# Refining a nanobody against E. coli protoporphyrinogen IX dehydrogenase

The target was protoporphyrinogen IX dehydrogenase [quinone], a heme biosynthesis enzyme from Escherichia coli O157:H7.

Target sequence: MKTLILFSTRDGQTREIASYLASELKELGIQADVANVHRIEEPQWENYDRVVIGASIRYGHYHSAFQEFVKKHATRLNSMPSAFYSVNLVARKPEKRTPQTNSYARKFLMNSQWRPDRCAVIAGALRYPRYRWYDRFMIKLIMKMSGGETDTRKEVVYTDWEQVANFAREIAHLTDKPTLK

Starting nanobody: EVQLVESGGGLVQPGGSLTLSCAASGFTISNYLMAWYRQAPGKKRELVAGIGSDGSAIYDDSVKGRFTISRDNAKNSVYLQMNSLRAEDTAVYYCARYDPDDVDLGIAVWGQGTLVTVSS

Predicted starting complex, target first:
Amino acid sequence: MKTLILFSTRDGQTREIASYLASELKELGIQADVANVHRIEEPQWENYDRVVIGASIRYGHYHSAFQEFVKKHATRLNSMPSAFYSVNLVARKPEKRTPQTNSYARKFLMNSQWRPDRCAVIAGALRYPRYRWYDRFMIKLIMKMSGGETDTRKEVVYTDWEQVANFAREIAHLTDKPTLK
Amino acid sequence: EVQLVESGGGLVQPGGSLTLSCAASGFTISNYLMAWYRQAPGKKRELVAGIGSDGSAIYDDSVKGRFTISRDNAKNSVYLQMNSLRAEDTAVYYCARYDPDDVDLGIAVWGQGTLVTVSS
Repeated sequence: MKTLILFSTRDGQTREIASYLASELKELGIQADVANVHRIEEPQWENYDRVVIGASIRYGHYHSAFQEFVKKHATRLNSMPSAFYSVNLVARKPEKRTPQTNSYARKFLMNSQWRPDRCAVIAGALRYPRYRWYDRFMIKLIMKMSGGETDTRKEVVYTDWEQVANFAREIAHLTDKPTLK
Repeated sequence: EVQLVESGGGLVQPGGSLTLSCAASGFTISNYLMAWYRQAPGKKRELVAGIGSDGSAIYDDSVKGRFTISRDNAKNSVYLQMNSLRAEDTAVYYCARYDPDDVDLGIAVWGQGTLVTVSS
């Protein structure tokens, strides 16, 4: 059986993390499929014994397609081993890198019908050259206020890849859930 | 107590002009990224314009050239000058303050909104 890794991304970092997780799982003997949650309506759930969903924040929100997917499939997601990872720039600060200390991840988990077995909050990347000019401007301004990187020719990857590798090991050791009847 | 209070909304003819004001209390706007959002009936709340502490401004493409955001730090206020108004500009307009520590651009404070209706 395989692991399904779904991602919701705005600038590609959530996908890069999904690909890294798939590679780490493969080294542990677990095959994984990676797919964009924005382009999938109904997974072939019978092919998978684990599901991982990653989602990023921009302008204070997870993408609506991600939220709709979780709402539609919450019962199925709760019936199988599952994990969630949140990706945002605030998590570049270590004290904001848990579901309890990251307000976006905390609020999502409190309000969601989905109850993942494992959660991670993973720092994203600053991808100025890839942004629309409007997003580049707004992110530069907020970075300036927080003392962050403002050179719009740069990309800065804040992702702790050791954290991602550890998360992959947690996913590999998920126990099967009782089947809902 | 931190508050944003919008004013200046009303009924206006297509092609008309309107100035919205946002008065801040309980904090000083001089160090904050401020914005105007709008929400038309049945739609999501959308960014209209943003203004940085240095006065630099950005506009949604749908209002660029017609709307001007400005700030007056001495009066602790943000303004939205709306010219050449169209029916699609009909919405409740909200003043917002960004959280300076939230580089994912979360809004820390919303106003209660002021209604703008563009109708003949």

The site on the target combined a largely hydrophobic helical stretch from Trp133 to Ser146 with a neighbouring surface formed by Ile57 to Gly60, Asn88 to Lys93, Ser103 and Tyr104. The nanobody's CDR2 lay against the helical stretch, while CDR3 reached across both regions. Numbering is sequential along each chain and follows no antibody scheme.

All structures and binding effects described here were inferred by computation, not observed in experiments. Each mutant was built on the running best, initially the starting nanobody, and compared with it.

## 1. Tyrosine 98 to phenylalanine, leucine 105 to proline

This CDR3 double mutant underperformed badly in silico. Tyr98 had rested against target Met138, and Leu105 against target Tyr59, Met138 and Ile142, but the mutant could not be placed reliably. Proline may have distorted the loop, although the loss of the tyrosine hydroxyl could also have mattered.

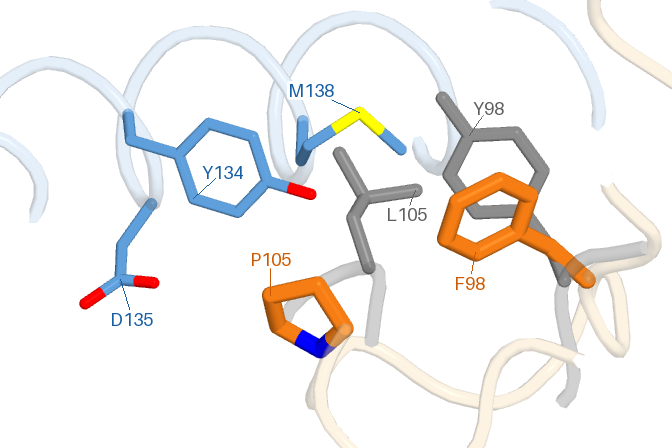
Leucine 105 to proline and tyrosine 98 to phenylalanine near target Tyr134, Asp135 and Met138, with the old binder overlaid on the new pose (old side chains gray, new ones orange, target residues blue). The close-ups each come from a single predicted structure, whose polar contacts are dashed; the discussion ignores those that don't recur across predictions.

## 2. Alanine 57 to isoleucine, isoleucine 58 to valine

Predicted affinity fell with these CDR2 mutations. Ala57 had only grazed target Phe137, and the larger isoleucine found no stable partner. Val58 kept target Trp133 and Phe137 but lost Tyr134 and Met138. New contacts from binder Asp54 to target Lys144 and binder Asp61 to target Trp133 apparently did not compensate.

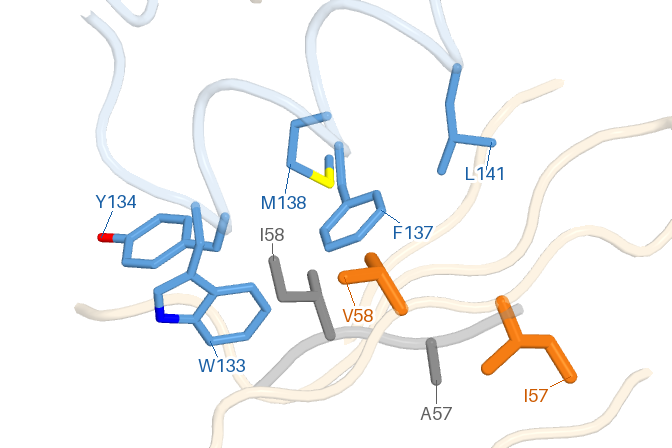
Alanine 57 to isoleucine and isoleucine 58 to valine beside target Trp133, Tyr134, Phe137 and Met138.

## 3. Proline 100 to tryptophan, aspartate 104 to leucine

The pair was predicted to weaken binding greatly, and no dependable binding mode emerged. Pro100 had lightly touched the target's helical stretch. Asp104 had hydrogen-bonded to the backbone of target Leu89 and Val90, and through its own backbone to target Tyr59 and Gly60. A leucine side chain cannot form hydrogen bonds, and tryptophan may have been too bulky.

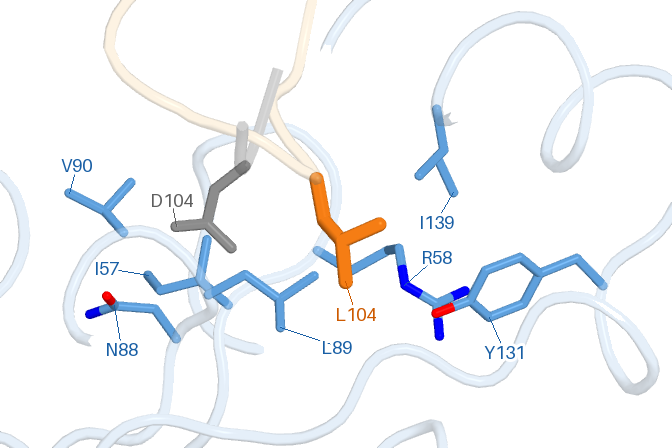
Aspartate 104 to leucine among target Ile57, Asn88, Leu89 and Val90.

## 4. Isoleucine 58 to valine

On its own, this mutation raised predicted affinity slightly and gave a new running best. Valine, one carbon smaller, gave up target Tyr134 but retained Trp133, Phe137 and Met138, while binder Asp61 gained a hydrogen bond to target Trp133. By comparison, isoleucine at position 57 was the likely liability in mutant 2.

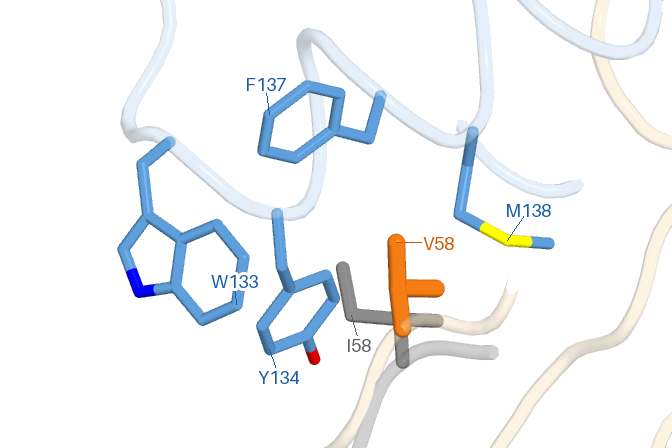
Isoleucine 58 to valine beside target Trp133, Tyr134, Phe137 and Met138.

## 5. Glycine 52 to alanine, alanine 108 to proline

This mutant outperformed the running best in silico, and both mutations were carried forward. In CDR2, Gly52 had scarcely reached target Leu141, whereas alanine settled against both Leu141 and Met145. Among other shifts, binder Ser56 gained a hydrogen bond to target Lys144, while those to target Trp133 and Gly60 disappeared.

The added methyl group plausibly filled a small hydrophobic gap. Position 108 made no lasting contact in either form, but proline may have contributed by stiffening CDR3.

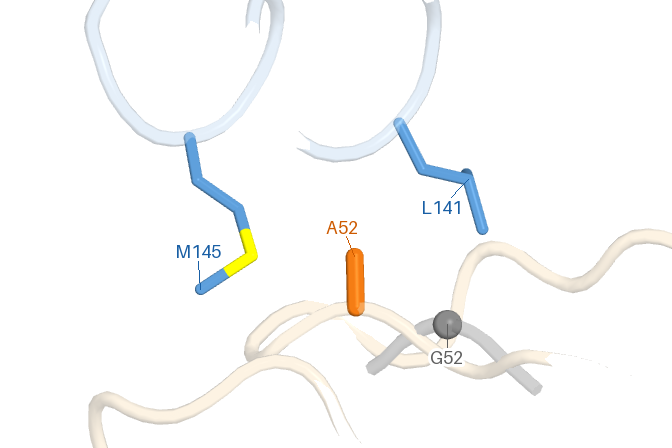
Glycine 52 to alanine next to target Leu141 and Met145.

## 6. Isoleucine 107 to leucine

Predicted affinity was essentially unchanged, so isoleucine stayed. This CDR3 side chain moved from target Gly60 and His61 to target Ser103, Tyr104 and Lys107, apparently an even trade.

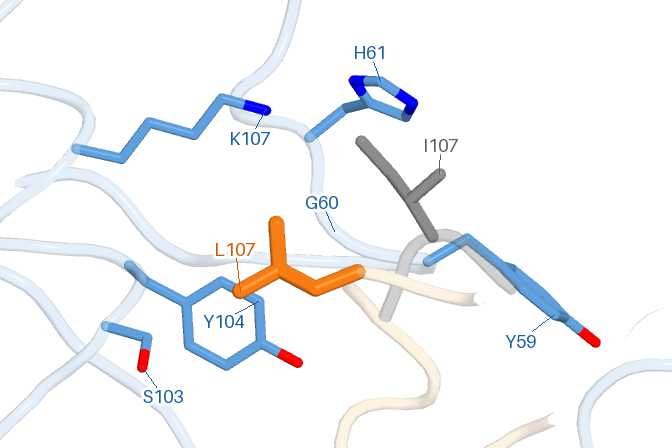
Isoleucine 107 to leucine with target Gly60, His61, Ser103, Tyr104 and Lys107.

## 7. Serine 53 to arginine, glycine 106 to aspartate, isoleucine 107 to tyrosine

Predicted affinity decreased sharply, and the nanobody's placement became uncertain. Ser53 had only brushed target Met145, but the Gly106 backbone had hydrogen-bonded to target Tyr104. Adding a side chain there might have crowded the loop, though either of the other enlargements could have been responsible.

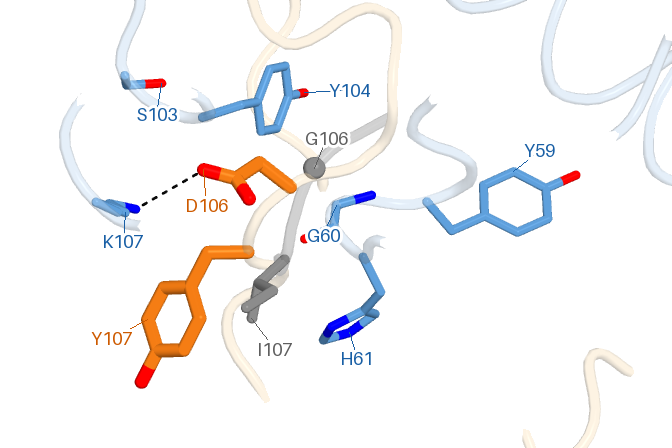
Glycine 106 to aspartate and isoleucine 107 to tyrosine near target Gly60, His61, Ser103 and Tyr104.

## 8. Aspartate 102 to methionine, leucine 105 to tyrosine

The mutant underperformed by a wide margin in silico and yielded no convincing complex. In CDR3, Asp102 had hydrogen-bonded to target Tyr104, a role that methionine fills poorly. Leu105 had nestled among target Tyr59, Met138, Ile139 and Ile142, where a larger ring with a polar tip may not have fitted.

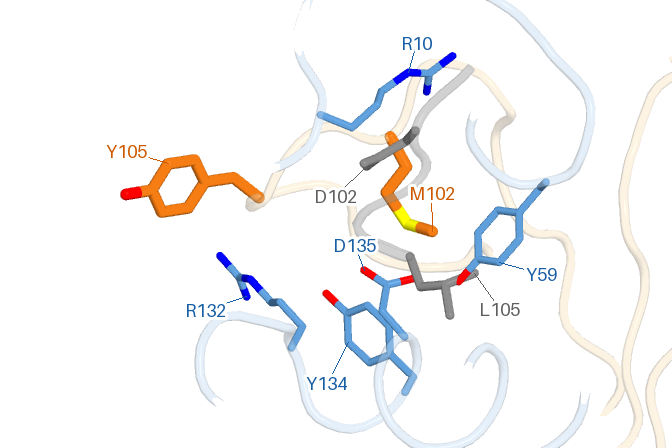
Aspartate 102 to methionine and leucine 105 to tyrosine near target Tyr59, Tyr134 and Asp135, with the old binder overlaid on the new pose.

## 9. Tyrosine 59 to histidine, valine 103 to methionine, isoleucine 107 to tyrosine

These mutations were predicted to weaken binding. Binder position 59 remained at the fringe of target Trp133, and Tyr107 shifted onto the target's own Tyr59, which lost its backbone hydrogen bond with binder Asp104. Despite its length, Met103 lost valine's contacts with target Val90 and Ile142, suggesting that a compact residue suited this spot.

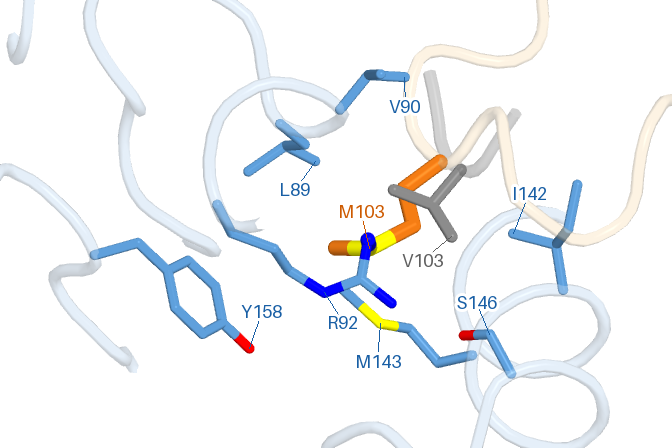
Valine 103 to methionine among target Leu89, Val90, Arg92, Ile142 and Met143.

## 10. Valine 58 to isoleucine, isoleucine 107 to phenylalanine, proline 108 to alanine

The mutant roughly matched the running best in silico and was not adopted. Ile58 added a contact with target Met138, Phe107 lay against target Ser103 and Tyr104, and Ala108 had no steady partner. Neither Val58 nor Pro108 seemed essential, although opposing effects could have cancelled.

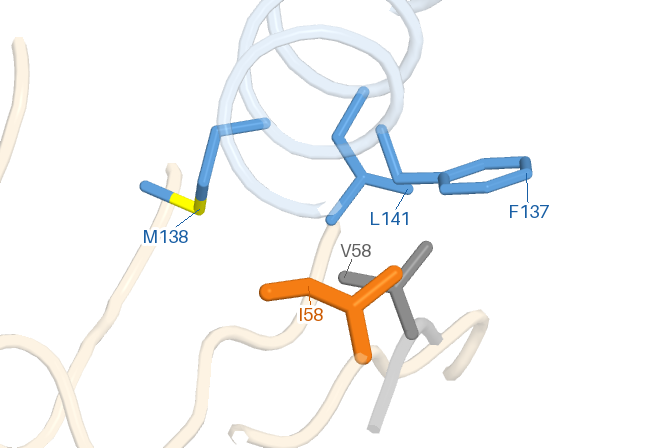
Valine 58 to isoleucine beside target Phe137, Met138 and Leu141.

## 11. Asparagine 31 to leucine, aspartate 102 to tyrosine, leucine 105 to tyrosine

Predicted affinity fell steeply, with no trustworthy bound arrangement. Asn31 in CDR1 had made only glancing contact with target Met145. The likelier causes were in CDR3 where, as in mutant 8, both the hydrogen-bonding aspartate and the well-packed leucine were replaced.

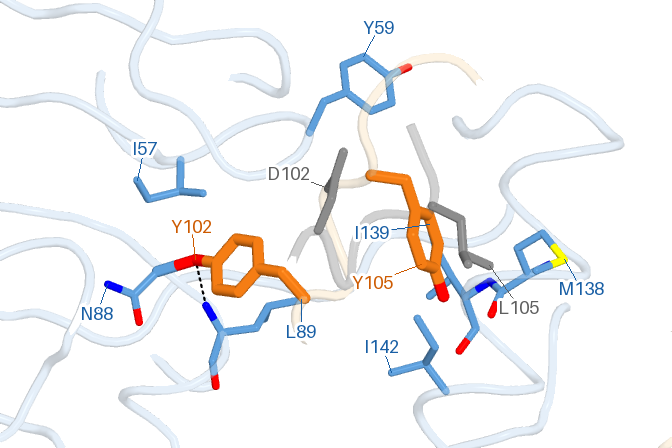
Leucine 105 to tyrosine and aspartate 102 to tyrosine near target Tyr59, Leu89, Met138 and Ile142, with the old binder overlaid on the new pose.

## 12. Aspartate 102 to methionine, aspartate 104 to leucine, leucine 105 to valine

This combination was predicted to weaken binding severely and left the complex poorly defined. It removed the carboxylates facing target Tyr104 and the backbone of target Leu89 and Val90, and it shortened a packing residue. Even hydrophobic target residues present polar backbone groups, which are costly to bury without a partner.

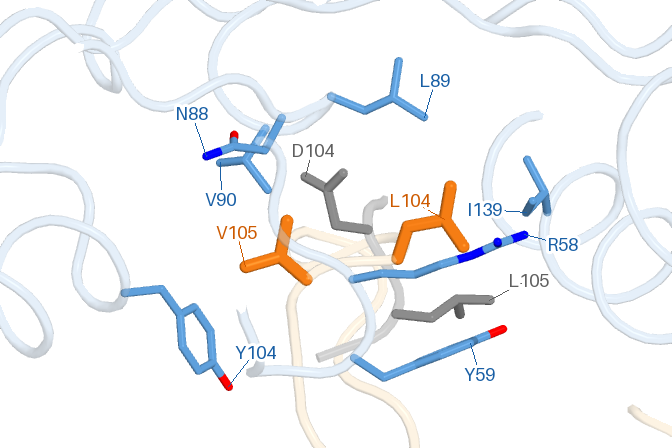
Aspartate 104 to leucine and leucine 105 to valine near target Tyr59, Asn88, Leu89, Val90 and Ile139.

## 13. Leucine 105 to lysine, isoleucine 107 to tyrosine

A large decrease in predicted affinity followed, and no reliable pose was found. Lysine would have brought a charge against target Met138, Ile139 and Ile142, a plausible penalty. Tyr107 was never tried alone, so its share remained unclear.

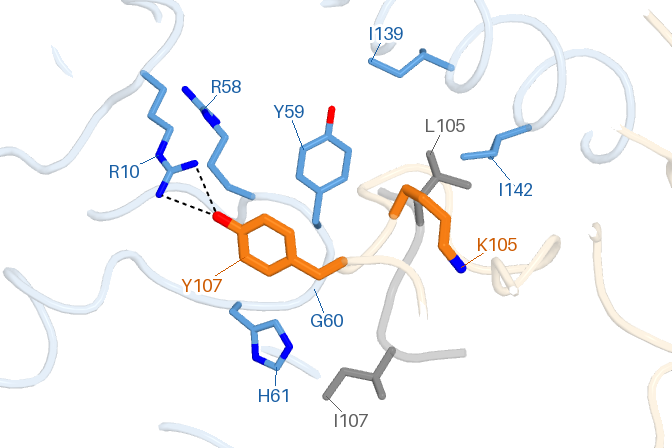
Leucine 105 to lysine and isoleucine 107 to tyrosine near target Tyr59, Gly60, His61, Ile139 and Ile142.

## 14. Valine 103 to proline, aspartate 104 to glutamate, isoleucine 107 to glutamine

Predicted affinity rose greatly, making this triple mutant the running best. Pro103 retained valine's contacts with target Leu89, Arg92, Ile142 and Met143, though not Val90. Glu104 kept the hydrogen bond to the backbone of target Leu89 and reached target Ile57, while giving up the bonds to target Tyr59 and Val90. Gln107 formed a new hydrogen bond with target Ser103.

Proline may have held the loop in a suitable shape, glutamate preserved the charge with a longer reach, and glutamine offered a polar partner to a hydroxyl. Because they arrived together, none could be credited individually.

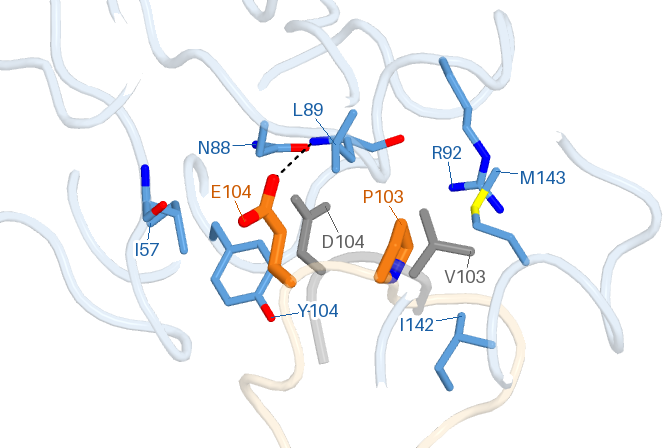
Aspartate 104 to glutamate and valine 103 to proline among target Ile57, Asn88, Leu89, Arg92, Ile142 and Met143.

## 15. Leucine 33 to tryptophan, glutamine 107 to leucine

In silico, the mutant heavily underperformed the running best and had no clear binding mode. Leu33 in CDR1 had sat against target Met138, Leu141 and Ile142, probably leaving little room for tryptophan. Leucine at 107 also removed the amide that had faced target Ser103.

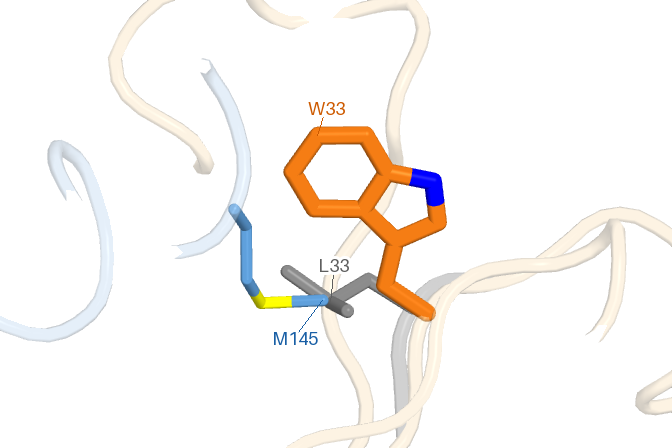
Leucine 33 to tryptophan near target Met145, with the old binder overlaid on the new pose.

## 16. Serine 53 to methionine, valine 58 to methionine, leucine 105 to tryptophan

Binding was predicted to weaken drastically, and the complex could not be modelled with confidence. All three positions had faced the helical stretch: Ser53 near target Met145, Val58 on target Phe137 and Leu141, and Leu105 on target Met138 and Ile139. Enlarging them together may have overfilled the interface.

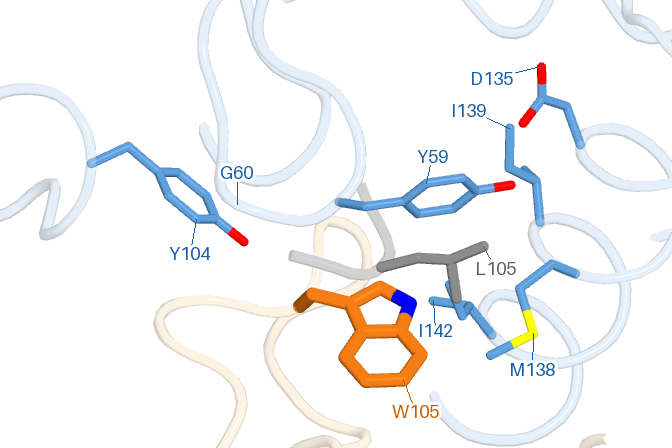
Leucine 105 to tryptophan among target Tyr59, Met138, Ile139 and Ile142.

## 17. Aspartate 102 to isoleucine

This single mutation sharply decreased predicted affinity. Isoleucine still touched target Tyr104 but lost the hydrogen bond to it, along with the contact to target Val90. Salt bridges from binder Asp54 to target Lys144 and binder Asp101 to target Lys93 also vanished. This isolated the value of Asp102 and suggested that it helped position the wider interface.

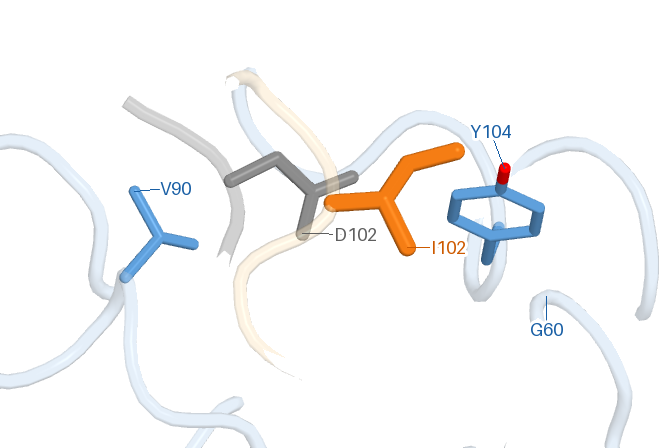
Aspartate 102 to isoleucine with target Gly60, Val90 and Tyr104.

## 18. Aspartate 101 to glutamine, aspartate 102 to arginine, glutamine 107 to phenylalanine

Predicted affinity fell far below that of the running best, with no credible pose. The mutations replaced the polar partners of target Lys93, Tyr104 and Ser103. They also made CDR3 more positive near target Arg92 and Lys93, which may have added repulsion.

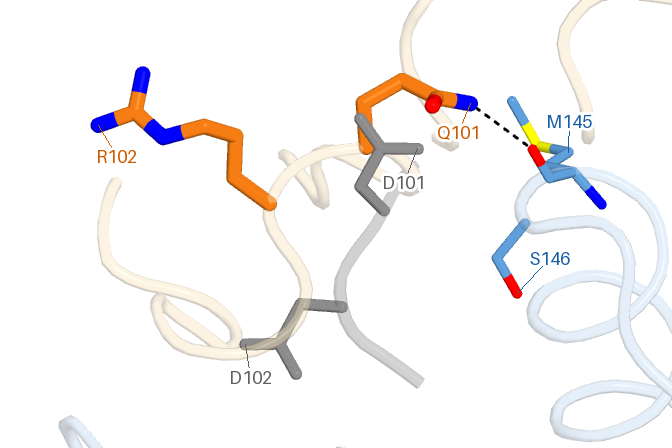
Aspartate 101 to glutamine and aspartate 102 to arginine near target Met145 and Ser146, with the old binder overlaid on the new pose.

## The final design

Mutant 14 was the overall best. It far outperformed the starting nanobody in silico and had a confidently predicted interface. It carried glycine 52 to alanine, isoleucine 58 to valine, valine 103 to proline, aspartate 104 to glutamate, isoleucine 107 to glutamine and alanine 108 to proline.

Final sequence: EVQLVESGGGLVQPGGSLTLSCAASGFTISNYLMAWYRQAPGKKRELVAGIASDGSAVYDDSVKGRFTISRDNAKNSVYLQMNSLRAEDTAVYYCARYDPDDPELGQPVWGQGTLVTVSS

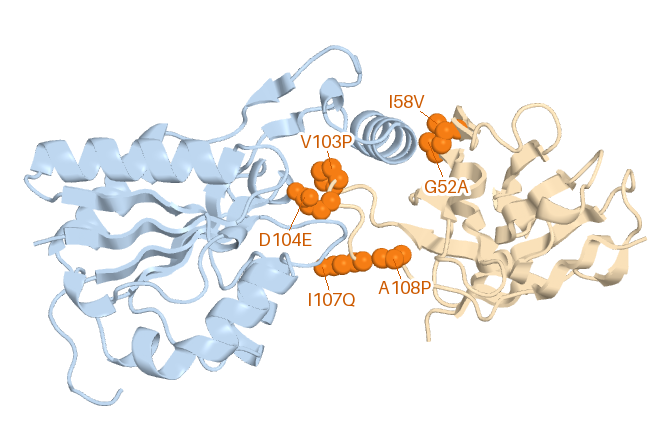
The final complex, with the target pale blue, the binder pale orange and the side chains that differ from the start as orange spheres.

## What this target wants from a binder

Against the target's hydrophobic stretch from Phe137 to Met145, the predictions favored small or medium aliphatic side chains: binder Leu33, Ala52, Leu105 and valine or isoleucine at 58. Binder Tyr98 and Pro100 added to this packing, while Asp54 and Ser56 supplied polar partners for target Lys144.

On the neighbouring surface, they favored an acidic CDR3. Binder Asp101 paired with target Lys93, Asp102 with target Tyr104, and Glu104 with the backbone of target Leu89, with the most direct evidence supporting Asp102. The best combination also had a compact Pro103, a Gly106 whose backbone bonded to target Tyr104, and a polar Gln107 facing target Ser103.

The predictions argued against hydrophobic replacements at binder positions 102 and 104, isoleucine at 57, tryptophan at 33, and aromatic residues, lysine or proline at 105. Most of these warnings came from combined mutations, so they were less certain for any one position.